# Mutating an antibody Fv against a DUF2129 domain protein

The target is a DUF2129 domain-containing protein from Bacillota: MDQRRIQVIVYTRKSSVQQKLSQFGHVVYVSKKMNYVCLYINEKQKDSIISKIKNLHGIQKIELGPEVLEAIK

Starting Fv (chains H: and L:, numbered sequentially; unprefixed residues are the target's): VH: EVQLVESGGGLIQPGGSLRLSCAASGFPIYHYFMSWVRQAPGKGLEWVSVIISRTVAEYADSVKGRFTISRDNSKNTLYLQMSSLRAEDTAVYYCARDDGGYLDYWGQGTMVTVSS VL: DIQMTQSPFTLSASVGDRVTITCRASQSVTYYVNWYQQKPGKAPKLLIYAASKLASGVPSRFSGSESGTDFTLTISSLQPEDFATYYCQQTYIIPLTFGQGTKVEIK

All structures and binding verdicts here are predictions from a modeled interface, not measurements.

## L:Y32R and L:T91D

L:Tyr32 packs against target His26 and Val27 and hydrogen-bonds to the Val27 backbone, while L:Thr91 grazes Val28 and Tyr29. This mutant is a far poorer predicted binder than the start. It has no reliable pose, perhaps because charges suit this largely nonpolar strand badly.

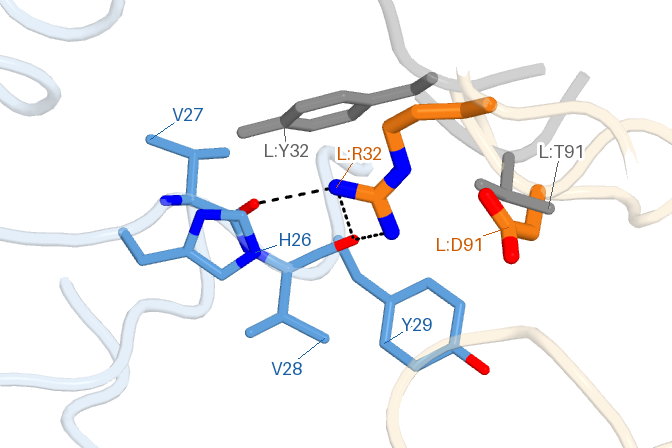
L:Y32R and L:T91D beside His26 to Tyr29, with old side chains gray, new ones orange and target residues blue. The close-ups each come from a single predicted structure, whose polar contacts are dashed; some don't hold up in repeat predictions, and the text doesn't count them.

## H:E58L and H:G101K

H:Glu58 hydrogen-bonds to Ser31 and Tyr36, and H:Gly101 brushes Val28 and Tyr29. The result is a much poorer predicted binder that cannot be placed confidently. Leucine cannot make glutamate's hydrogen bonds, though the lysine may also contribute.

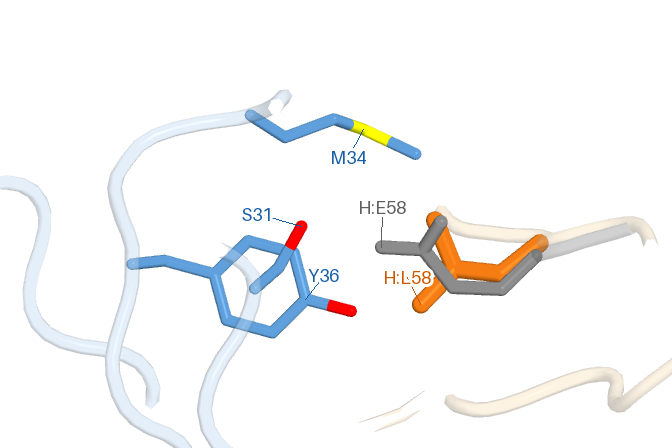
H:E58L, overlaid on the earlier pose, near Ser31, Met34 and Tyr36.

## H:F33L, L:Y32E and L:I93R

H:Phe33 rests on Gln7, Val28, Tyr29, Cys38 and Tyr40. L:Tyr32 holds His26 and Val27, and L:Ile93 skims Val30 and Lys32. Again the mutant is a far poorer predicted binder, with an uncertain pose. Arginine near Lys32 might be repelled.

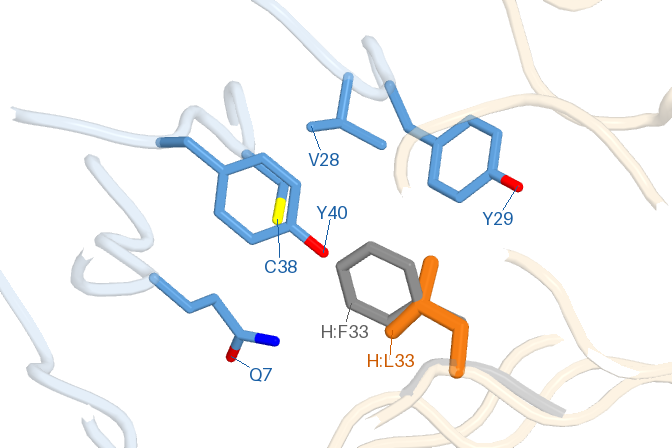
H:F33L, overlaid on the earlier pose, with Gln7, Val28, Tyr29, Cys38 and Tyr40.

## H:F33P, L:Y31S and L:Y92W

Besides H:Phe33's broad patch, these mutations affect L:Tyr31, which grazes His26, and L:Tyr92, which packs on Val30 and pairs with its backbone. Together they give a better predicted binder, now the best design so far.

H:Pro33 packs only on Tyr29, and L:Ser31 makes no lasting contact. L:Trp92 keeps the Val30 interactions and reaches Val27, so its larger ring may help, though no mutant isolates it.

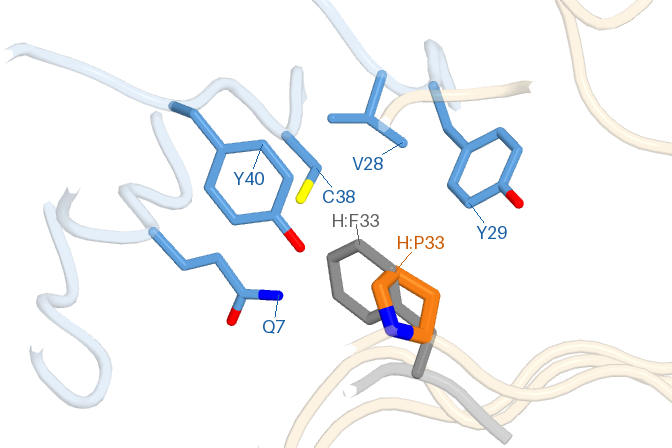
H:F33P with Gln7, Val28, Tyr29, Cys38 and Tyr40.

## H:Y32L, H:G101T and H:Y102M

H:Tyr32 hydrogen-bonds to Glu70, H:Gly101 brushes Val28, and H:Tyr102 has no steady contact. This combination is a poorer predicted binder than the best design so far. H:Thr101 meets His26 and H:Met102 stays free, while H:Leu32 only skims Tyr40. Losing the Glu70 bond is a plausible cost.

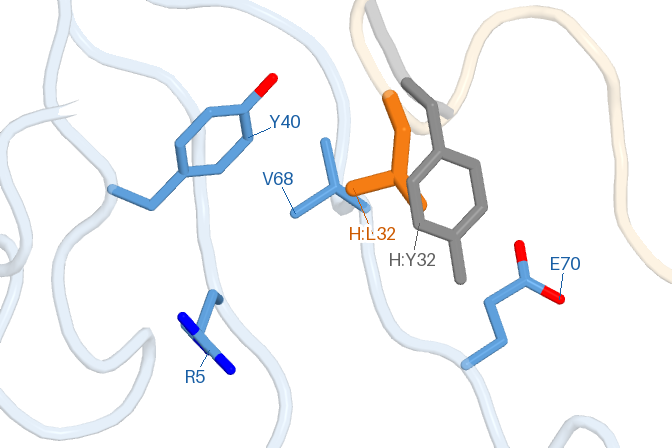
H:Y32L near Arg5, Tyr40, Val68 and Glu70.

## H:E58P and H:Y102A

H:Glu58 bonds to Ser31 and Tyr36, whereas H:Tyr102 lacks a stable target partner. A much poorer predicted binder results, without a trustworthy pose. Proline, like leucine earlier, removes the hydrogen bonds, and it may also distort the backbone.

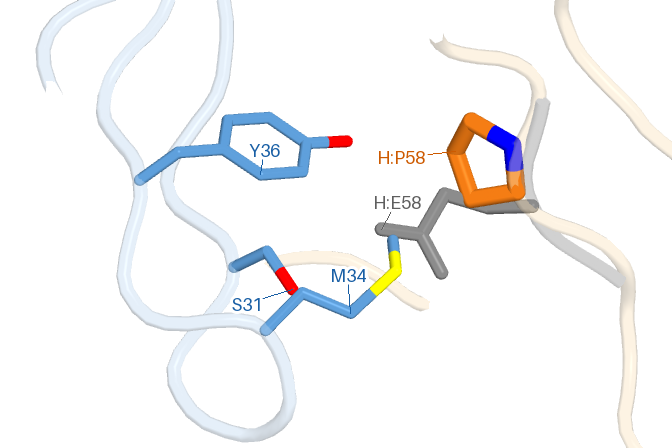
H:E58P near Ser31, Met34 and Tyr36.

## L:Y32T and L:Y49P

L:Tyr32 contacts His26 and Val27, and framework residue L:Tyr49 leans on Lys73. The mutant is a comparable predicted binder and is not kept. Neither new residue holds the target, while H:His31 picks up Pro66. Both tyrosines' contacts therefore seem dispensable here, or are offset.

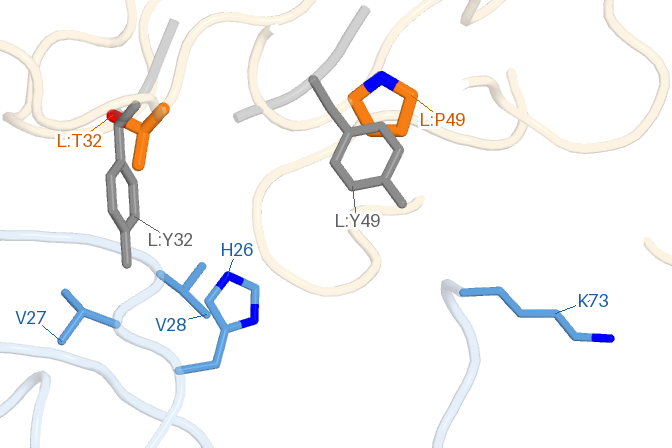
L:Y32T and L:Y49P with His26, Val27, Val28 and Lys73.

## H:P33I and H:G101W

H:Pro33 packs on Tyr29, and H:Gly101 just reaches Val28. This pair makes a better predicted binder and becomes the best design so far.

H:Ile33 keeps the Tyr29 contact, and H:Trp101 spans His26 and Lys73. H:Asp99 gains a backbone hydrogen bond to Arg5, although H:Ile52 leaves Tyr29. Extra buried surface may explain the gain.

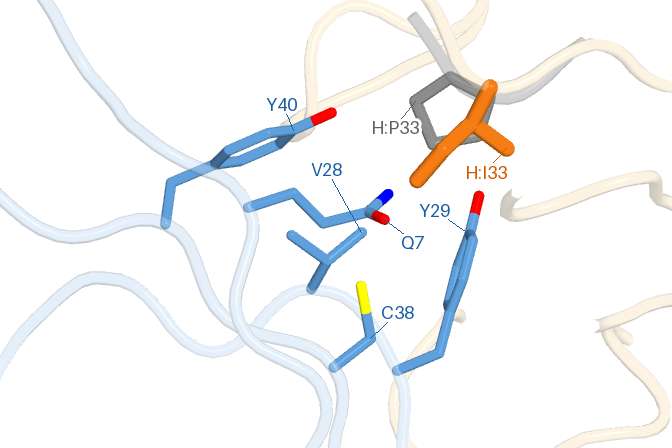
H:P33I with Gln7, Val28, Tyr29, Cys38 and Tyr40.

## H:V56I and L:I94P

H:Val56 sits on Ile9 and Tyr36. L:Ile94 packs on Tyr29 and forms a backbone hydrogen bond with Val30. Changing both yields a far poorer predicted binder.

H:Ile56 adds Tyr11, but L:Pro94 loses the Val30 bond, and H:Glu58 stops packing on Tyr36. Proline has no amide hydrogen to donate, making it the likelier cause.

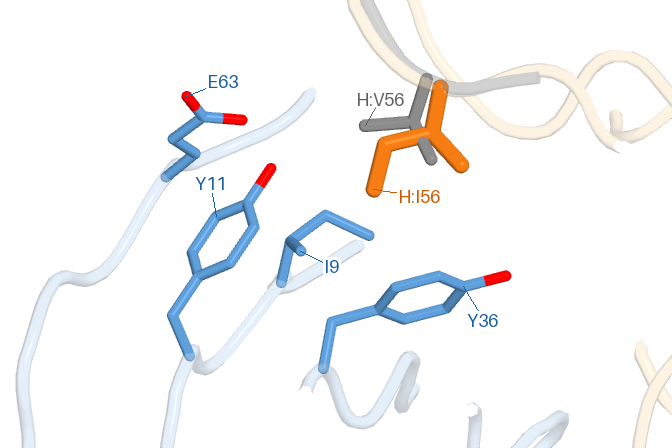
H:V56I with Ile9, Tyr11, Tyr36 and Glu63.

## H:S53A, L:I93T and L:L96S

H:Ser53 grazes Gln7 and Ile9, L:Ile93 covers Val30 and Lys32, and L:Leu96 packs on Tyr29. The mutant is a much poorer predicted binder.

H:Ala53 gains Ile9 packing and a backbone bond to Gln7, as neighboring residues lose such contacts. L:Thr93 gives up Lys32, and L:Ser96 scarcely reaches Tyr29. Small polar side chains probably leave this surface poorly covered.

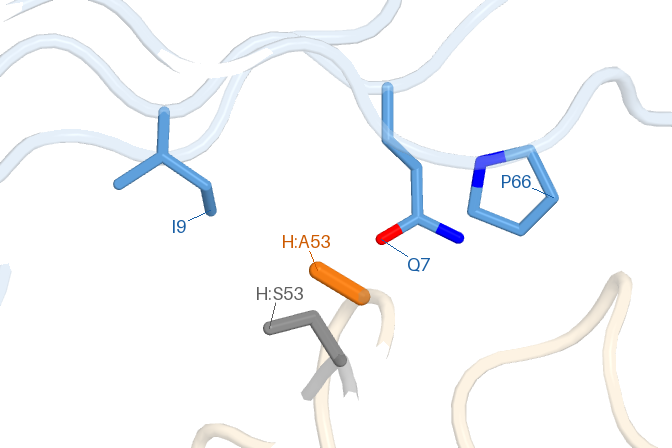
H:S53A near Gln7, Ile9 and Pro66.

## H:W101S and L:T91F

H:Trp101 lies against His26 and Lys73, and L:Thr91 against Tyr29. Their replacement produces a far poorer predicted binder.

H:Ser101 hydrogen-bonds to His26 and the Val28 backbone, and L:Phe91 still packs on Tyr29. However, H:Asp98 stops packing on Tyr29, and L:Ile93 leaves Val30. The bulky phenylalanine may crowd its neighbors.

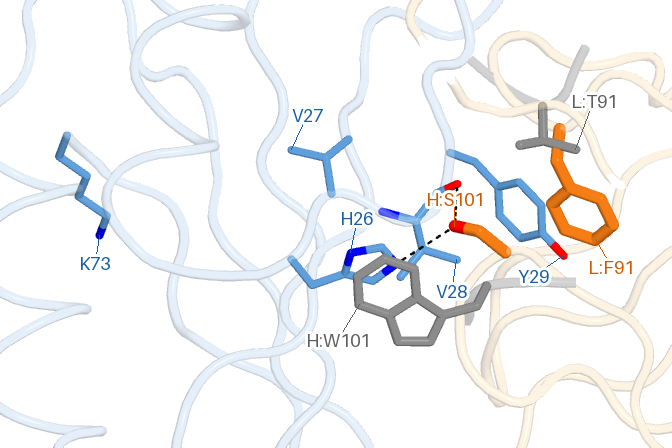
H:W101S and L:T91F with His26 to Tyr29 and Lys73.

## H:D98T, L:T91S and L:I93L

H:Asp98 hydrogen-bonds to Tyr29, L:Thr91 packs on that ring, and L:Ile93 touches Val30 and Lys32. This too is a much poorer predicted binder. L:Leu93 preserves its contacts, but H:Thr98 and L:Ser91 only brush Tyr29, so looser packing around the ring may contribute.

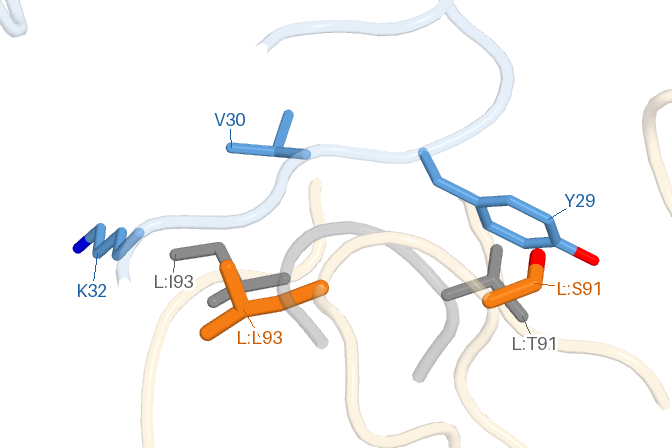
L:I93L and L:T91S with Tyr29, Val30 and Lys32.

## H:I33A, H:T55I and L:L96K

H:Ile33 and L:Leu96 both pack on Tyr29, while H:Thr55 hydrogen-bonds to Glu63. The outcome is a far poorer predicted binder with no dependable pose. Shrinking one of Tyr29's partners and charging another probably disrupts its nonpolar surroundings.

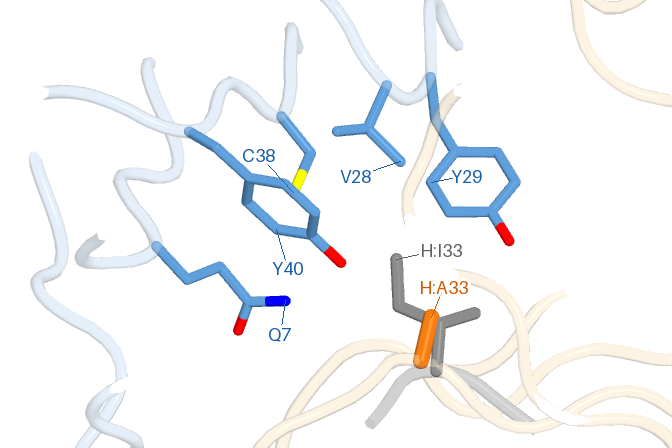
H:I33A with Gln7, Val28, Tyr29, Cys38 and Tyr40.

## H:Y32Q, L:Y32F and L:T91I

H:Tyr32 now just grazes Arg5, L:Tyr32 holds His26 and Val27, and L:Thr91 meets Tyr29. These mutations make a much poorer predicted binder.

H:Gln32 has no steady partner, L:Phe32 loses the Val27 hydrogen bond, and L:Ile91 stays on Tyr29. Since L:Y32T shed that bond without a net penalty, the contacts do not readily explain the drop.

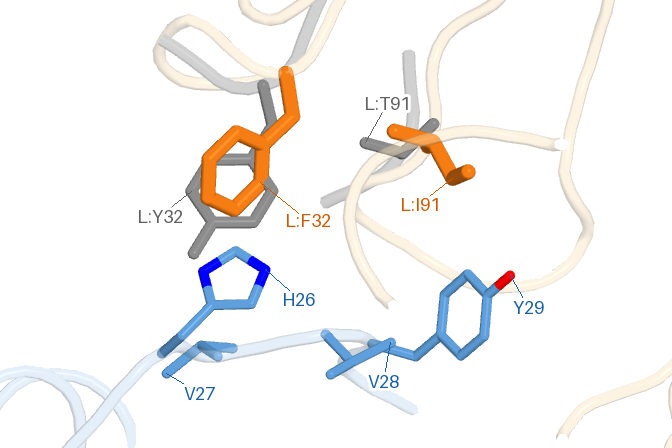
L:Y32F and L:T91I beside His26 to Tyr29.

## H:D98V and H:W101G

H:Asp98 bonds to and packs on Tyr29, while H:Trp101 covers His26 and Lys73. This mutant is a better predicted binder and is kept.

H:Val98 only brushes Tyr29 and Glu70, and the restored H:Gly101 bonds to Tyr29 through its backbone. CDR-H1 gains contacts with Pro66, Glu67 and Leu69, while the H:Thr55 bond to Glu63 disappears. Removing bulk and negative charge may let the target's C-terminal stretch, including Glu70, settle against the heavy chain.

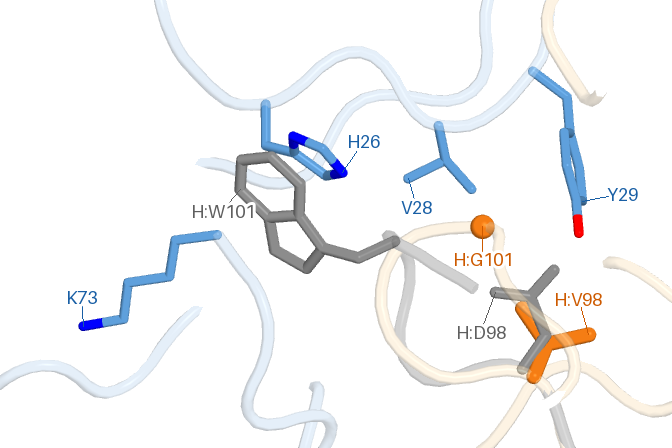
H:W101G and H:D98V with His26, Val28, Tyr29 and Lys73.

## The resulting design

The best design overall carries H:F33I, H:D98V, L:Y31S and L:Y92W. It is a far better predicted binder than the start, with a confidently modeled interface.

Final sequence: VH: EVQLVESGGGLIQPGGSLRLSCAASGFPIYHYIMSWVRQAPGKGLEWVSVIISRTVAEYADSVKGRFTISRDNSKNTLYLQMSSLRAEDTAVYYCARVDGGYLDYWGQGTMVTVSS VL: DIQMTQSPFTLSASVGDRVTITCRASQSVTSYVNWYQQKPGKAPKLLIYAASKLASGVPSRFSGSESGTDFTLTISSLQPEDFATYYCQQTWIIPLTFGQGTKVEIK

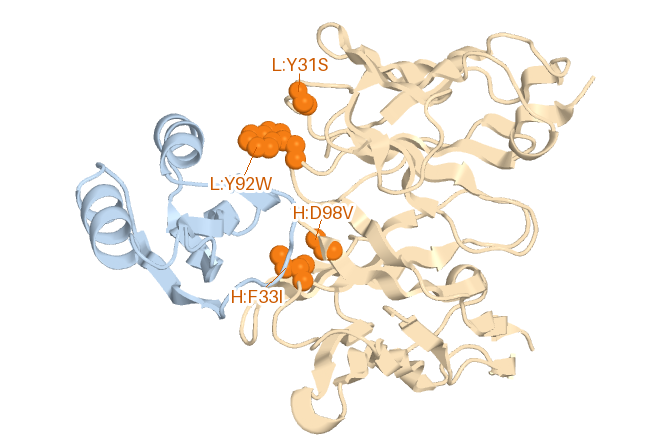
The final complex, target pale blue and binder pale orange, with changed side chains as orange spheres.

## What this target wants

The predictions favor nonpolar packing around Tyr29, supplied by H:Ile33, H:Ile52, L:Ile94, L:Leu96 and the small L:Thr91. Along Val27 and Val30, they favor an aromatic L:Trp92 and intact backbone pairing at L:Trp92 and L:Ile94. H:Glu58 provides polar partners for Ser31 and Tyr36, with H:Val56 covering Ile9 and Tyr36.

In the final model, CDR-H1 and CDR-H3 hold Pro66 to Ile72, with an uncharged H:Val98 and a flexible H:Gly101, although tryptophan also served at that position earlier.

The predictions argue against charges at L:32 or L:96, proline at L:94, and replacing H:Glu58 with nonpolar residues. Every mutant altering L:Thr91 or L:Ile93 also fared far worse. Because mutations always came in groups, these single-position lessons remain inferences.